# Ranking minibinder variants against an AsnC/Lrp ligand binding domain

An arginine on one of the target's helices stands out at this site, a positive charge beside a patch of hydrophobic side chains and an open strand edge. The target is a transcription regulator AsnC/Lrp ligand binding domain-containing protein from candidate division MSBL1. The starting 89-residue minibinder paired its first strand with that edge and laid its first helix across the patch.

Target: MSKFKFHLQLIGNGVEKMVEAIVLITTAVGMEEEVFDEVRKKPEVQKAVLITGQHDIMAIARADDIEEISKVLMTEVRNIDGVKSTSTSIVLR

Starting binder: DSYRPVHVLVFKMTFPVKDEDAFVRALLKVLRAFSRYVTLSNKVSEGEDEYAEAAEEAREELLSLIEEANERFPDNLHIESEEYEEPVQ

Predicted structure:
């Protein structure tokens, strides 16, 4: 419930006909800035911020379709040294 | 005061994964089923009632694939499908 409301507030309304994902990333201790720098370089990543709590990074990704979002998550983000886990929300309207 | 459906797929991935090919295929099956369900659900919401049975079948398939993926990769993957309504602004 709260994660869904947070997701809606961050993405907003007005972005046309693309697939959006919110990616929460947990890194190895001490790798937060290195992973952050790599994540924000990805072309599909519109915004990335360092956060506190259970996760270290929040990123917003956009792509033309669900397969492009999948590529970002399963190859590009997964392959960054220091990524331990991700939690991704894909929202379709 | 109208509302529209919002479909959310949430998945957690934990690394490393032993059988990456099987993991990727299972996730892609779920993602494709999610996309198909949302497409059909939206057609029904827009008044194309002839798609109602197909939308329900797509929903059942999505839930079945989610359950299968969660059971197959319990240490590396957890998937949930959520559905909400939001006001049209």

Every structure and effect on binding here is a computed guess, presumably reasonable but never measured. Each trial was built on and compared with the incumbent, the best design up to that point.

## The strand edge and its hydrophobic flank

In trial 1, the Phe11→Asp/Glu20→Arg variant was predicted to be severely impaired in binding. Binder Phe11 had rested against target Leu73, Thr88 and Ile90, while binder Glu20 formed a salt bridge with target Arg78. The variant had no reliable pose. Burying a carboxylate and facing one arginine with another could both be costly, but their effects were not separated.

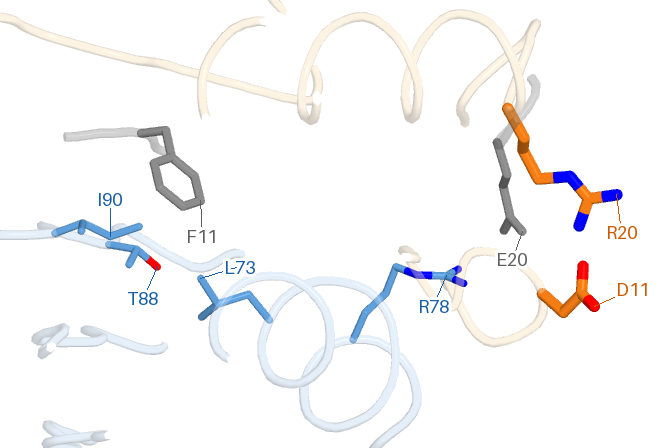
Phe11→Asp/Glu20→Arg laid onto the earlier pose, with old side chains gray, new ones orange, and target Leu73, Arg78, Thr88 and Ile90 blue. In every panel, a dashed line is a polar contact in that particular model; some don't hold up in repeat predictions, and the text doesn't count them.

With Leu9→Ile/Phe34→Asp in trial 2, the complex was expected to form far less readily. Binder Leu9 had shared a backbone hydrogen bond with target Ile90, and binder Phe34 had covered target Leu92. No dependable placement emerged. A charge against leucine seems the likelier problem, though the branched isoleucine may have contributed.

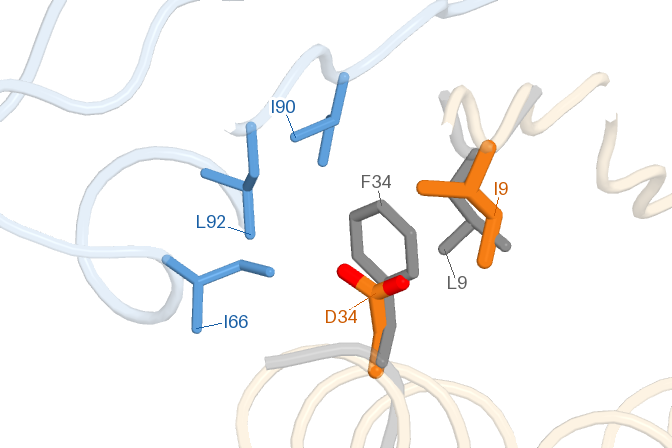
Leu9→Ile/Phe34→Asp laid onto the earlier pose, near target Ile66, Ile90 and Leu92.

Here was the deal with Leu9→Asn in trial 3: predicted binding was far worse. The binder could not be placed with confidence, although Leu9's bond to target Ile90 had used only backbone atoms. Asparagine is polar and a poor strand former, so it may have unsettled the strand presenting that backbone.

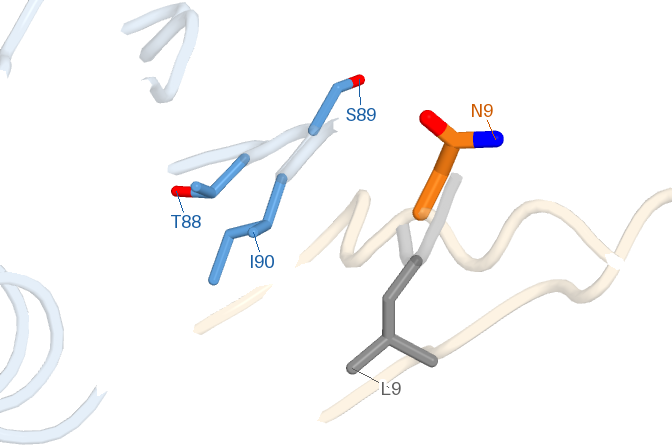
Leu9→Asn laid onto the earlier pose, beside target Thr88, Ser89 and Ile90.

Trial 4 put Phe15→Tyr/Phe34→Ile on the binder: predicted binding went down against the incumbent. Tyr15 kept the phenylalanine's contacts with target Arg78, Val83 and Ser85, and its backbone bond to Lys84. Ile34 met target Ile66 instead of Leu92, which binder Leu9 now touched, and binder Phe11 stopped packing against target Leu73 and Thr88. The reshuffled surface may have fitted less well, but neither change can be blamed alone.

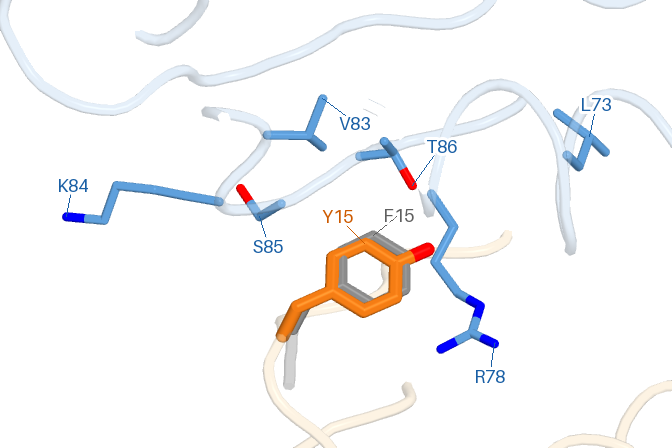
Phe15→Tyr among target Arg78, Val83, Lys84 and Ser85.

Binding-wise, the Leu31→Tyr variant of trial 5 was modelled as impaired. The leucine, on the binder's helix, had touched target Ile66. Tyrosine reached Ile90 as well, while binder Phe11 again lost its packing with target Leu73 and Thr88. The larger ring probably crowded the space between helix and strand.

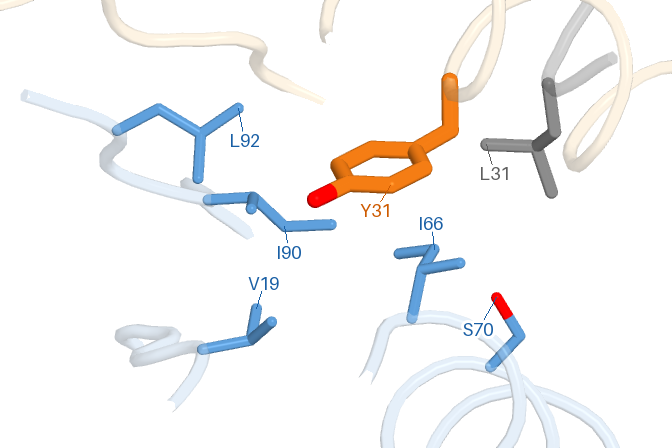
Leu31→Tyr with target Ile66, Ser70, Ile90 and Leu92.

When the binder underwent Phe11→Asp/Val38→Arg in trial 6, the complex was predicted to form much less readily. Phe11 had lain against target Leu73, Thr88 and Ile90, and Val38 against target Leu92. Both changes brought charge to largely nonpolar surfaces, which may explain why no convincing pose was found. The starting design remained the incumbent.

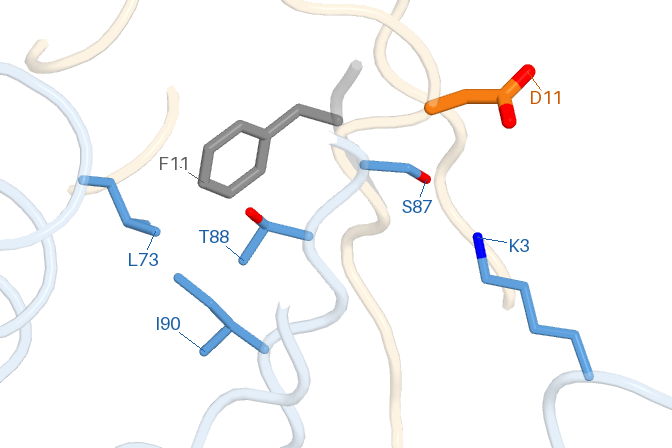
Phe11→Asp laid onto the earlier pose, with target Leu73, Thr88 and Ile90.

## Polar neighbours of the paired strands

For Val10→His in trial 7, the deal was better predicted binding. Valine had simply leaned on target Ser89, whereas histidine hydrogen-bonded to it. A polar partner plausibly suited that hydroxyl better than methyl groups did. His10 was carried forward.

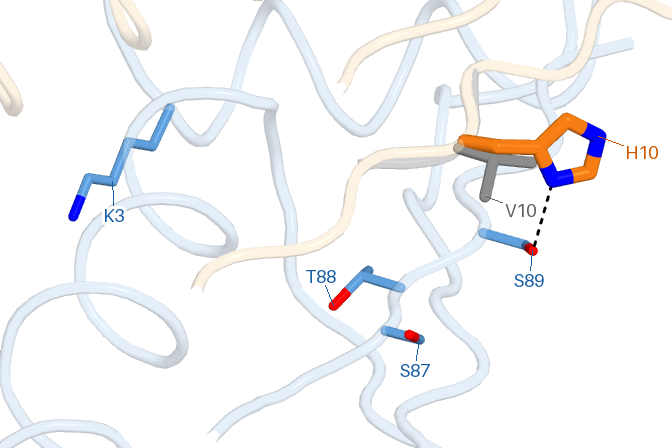
Val10→His across from target Ser87, Thr88 and Ser89.

His7→Val/Glu86→Asp on the binder in trial 8 left computed binding flat against the incumbent. His7's backbone bond to target Leu92 gave way to glancing contact with Ile90 and Val91. On the binder's second strand, the shorter Asp86 lost the salt bridge to target Arg93, but binder Arg4 also no longer sat near that like charge. Losses and relief may have cancelled, and neither change was kept.

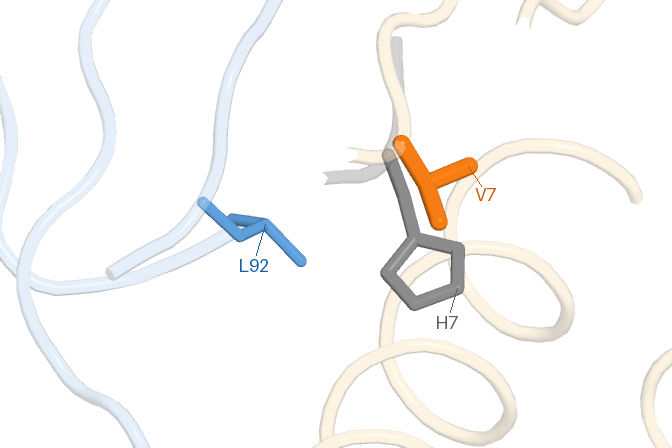
His7→Val next to target Leu92.

In trial 9, the Met13→Glu variant had improved predicted binding. The backbone bond to target Thr86 survived, but the methionine's packing against target Leu73 went. Binder Phe11 also lost target Leu73, and binder Thr14 lost target Ser85. These contacts do not explain the gain. Glu13 joined the incumbent.

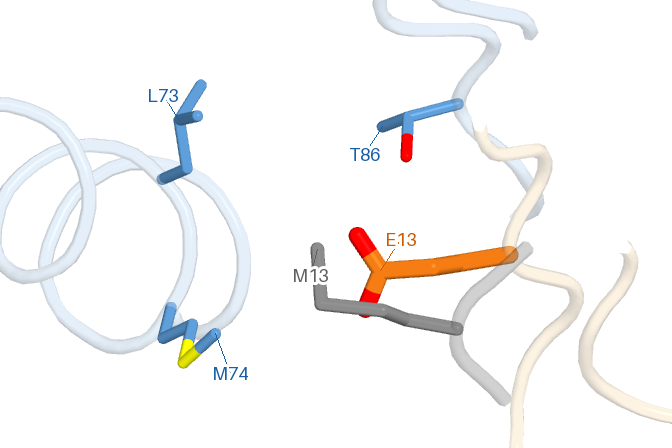
Met13→Glu with target Leu73, Met74 and Thr86.

Given Glu20→Ile in trial 10, the complex was expected to form less readily. Isoleucine still touched target Arg78 from the binder's helix, but could not make the glutamate's salt bridge. Plain packing was apparently a poor trade for charge pairing, and Glu20 stayed.

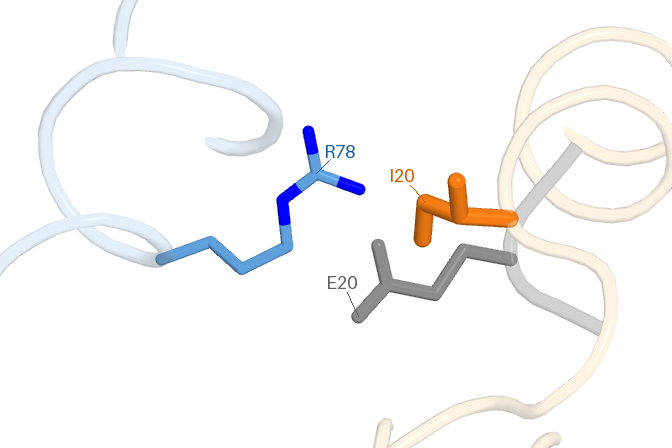
Glu20→Ile facing target Arg78.

The story with Lys12→Arg in trial 11 was that modelled binding stayed about the same. Either side chain only grazed target Thr86 and Ser87, so swapping one long cation for another presumably altered little. Lys12 was retained.

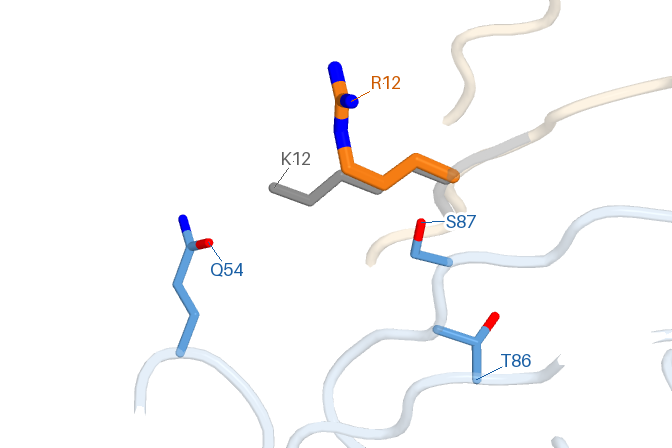
Lys12→Arg near target Gln54, Thr86 and Ser87.

Trial 12 placed Glu13→Gln on the binder: predicted binding was level with the incumbent. Glutamine kept the backbone pairing with target Thr86 and added a hydrogen bond to the backbone of target Leu73. The tie suggests that negative charge was not essential here. Glu13 stayed.

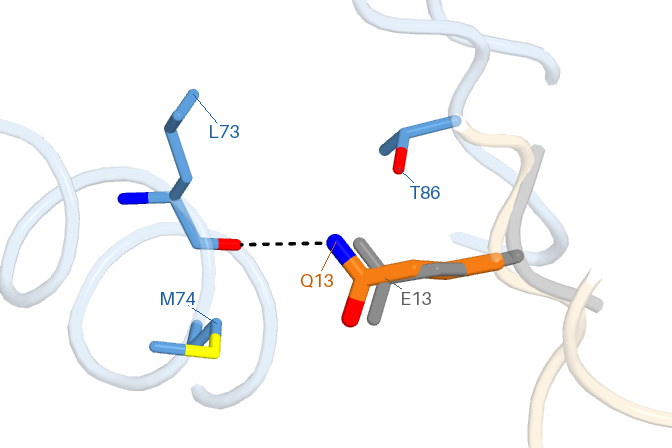
Glu13→Gln with target Leu73, Met74 and Thr86.

## Where the binder's strand and helix meet the target's helix

Binding-wise, Leu9→Asn in trial 13, now alongside His10 and Glu13, was predicted to be badly impaired. Leucine had again made the backbone bond to target Ile90, and the asparagine variant again lacked a trustworthy pose. Seeing this in two backgrounds strengthens the inference that the leucine supported the binder's pairing strand.

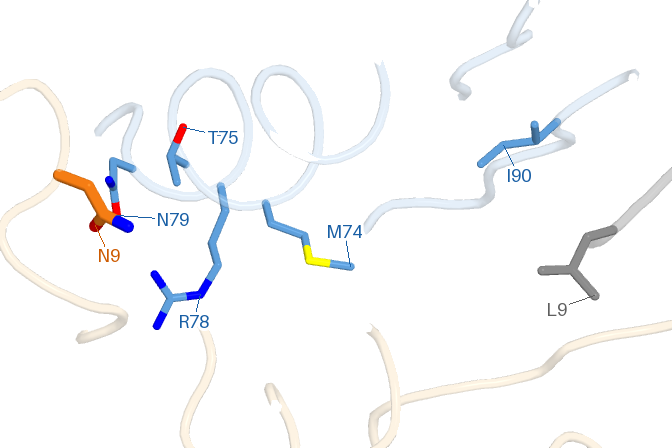
Leu9→Asn laid onto the earlier pose, with target Met74, Arg78 and Ile90.

Once the binder underwent Phe11→Val/Phe23→Tyr in trial 14, the complex was predicted to form more readily. Val11 kept the backbone bond to target Thr88 but gave up the ring's packing against Thr88 and Ile90. Tyr23 brushed target Arg78, where phenylalanine had made no lasting contact. Binder Lys12 now settled against target Ser87, and binder Phe34 against target Ile90. A small, strand-friendly valine may have let its neighbours close in, but the credit belongs to the pair, and both were carried forward.

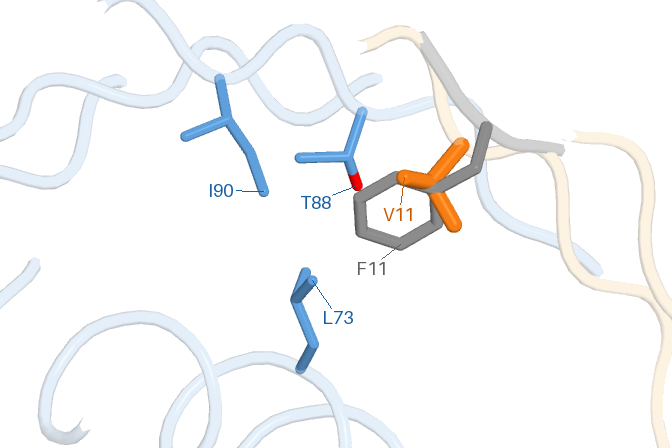
Phe11→Val beside target Leu73, Thr88 and Ile90.

Here was the deal with Val24→Leu in trial 15: it was expected to bind about the same. Leucine kept the valine's contact with target Met74 and reached Arg78, and binder Arg4 gained packing with target Arg93. However, binder Leu27 lost target Met74, so contact seems merely to have been redistributed. Val24 stayed.

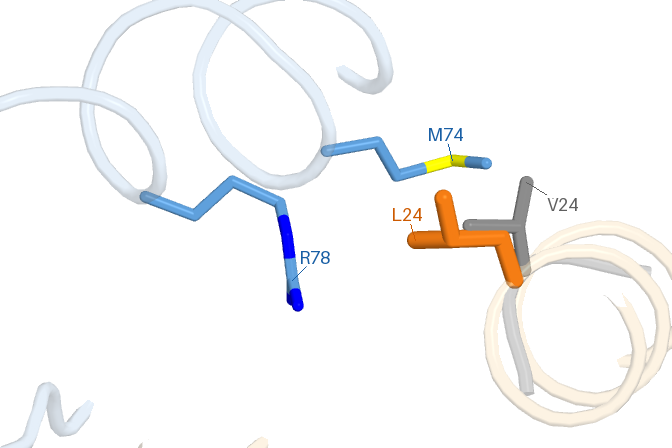
Val24→Leu against target Met74 and Arg78.

Leu31→Trp on the binder in trial 16 sent predicted binding far below the incumbent's. Leucine had by now been resting on target Ser70, while the indole spread over target Ile66, Ile69, Ser70, Leu73 and Ile90. Binder Lys12 lost target Ser87, and binder Phe34 lost target Ile90. As with tyrosine, a bulky ring probably made its own contacts by prying others apart.

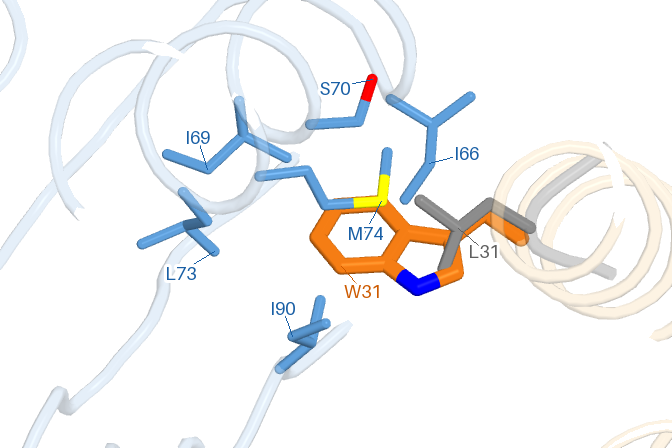
Leu31→Trp among target Ile66, Ile69, Ser70, Leu73 and Ile90.

In trial 17, the Glu13→Ser/Val24→Asp variant was essentially unchanged in computed binding. Serine preserved the backbone bond to target Thr86, and Asp24 exchanged packing against target Met74 for a salt bridge with target Arg78. That may have been an even trade, though the two changes could also have offset each other. Neither was kept.

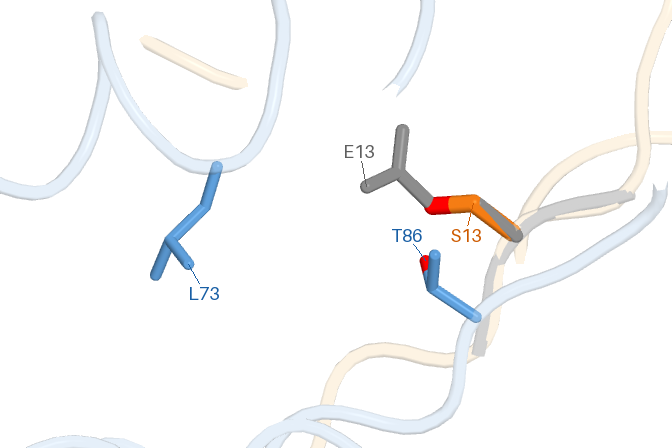
Glu13→Ser with target Leu73 and Thr86.

With Ser35→Asp in trial 18, the complex was expected to form about as readily. Both side chains touched target Ile66, although binder Lys12 lost its contact with target Ser87. This helix position may be exposed enough to keep a carboxylate solvated. Ser35 stayed.

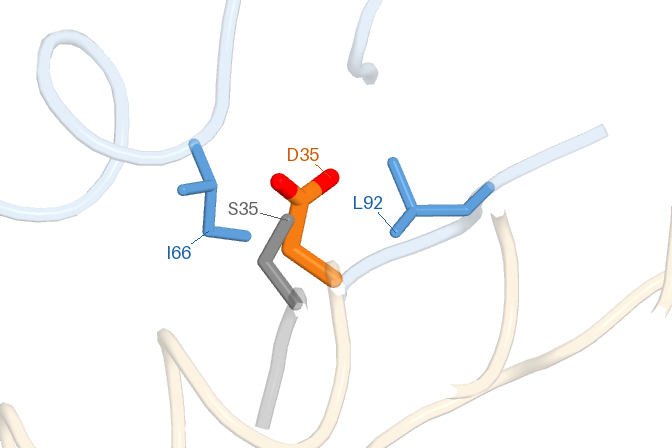
Ser35→Asp near target Ile66 and Leu92.

## The interface as a whole

The best design overall came from trial 14 and carried Val10→His/Phe11→Val/Met13→Glu/Phe23→Tyr. It ranked far above the start in predicted binding, with a confidently modelled interface.

Final binder: DSYRPVHVLHVKETFPVKDEDAYVRALLKVLRAFSRYVTLSNKVSEGEDEYAEAAEEAREELLSLIEEANERFPDNLHIESEEYEEPVQ

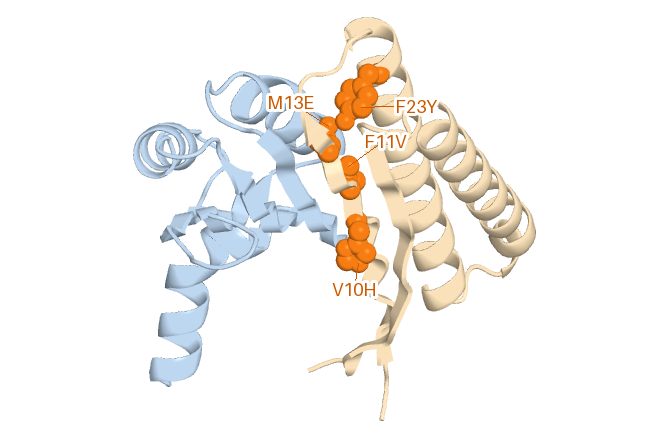
The final complex, with the target pale blue, the binder pale orange and side chains that differ from the start as orange spheres.

The predictions favor a binder strand whose positions 7, 9, 11, 13 and 15 pair with the backbone of target Leu92, Ile90, Thr88, Thr86 and Lys84. Along it, they favor leucine at 9, a hydrogen-bonding histidine at 10 for target Ser89, a polar residue at 13 and phenylalanine at 15. Position 11 did best as valine, tested only together with binder Tyr23.

On the binder's helix, the favored design offers nonpolar Val24, Leu27 and Leu28 to target Met74, Phe34 and Val38 to target Leu92, and Arg32 to target Glu67. Glutamate was preferred to isoleucine at binder position 20, although its salt bridge to target Arg78 was not among the final contacts. Binder positions 12, 24 and 35 tolerated the substitutions tried.

The predictions argue against asparagine at binder position 9 and large aromatic rings at 31. On the evidence of paired changes only, they also disfavor charge at 11, 34 and 38, which face the target's hydrophobic patch.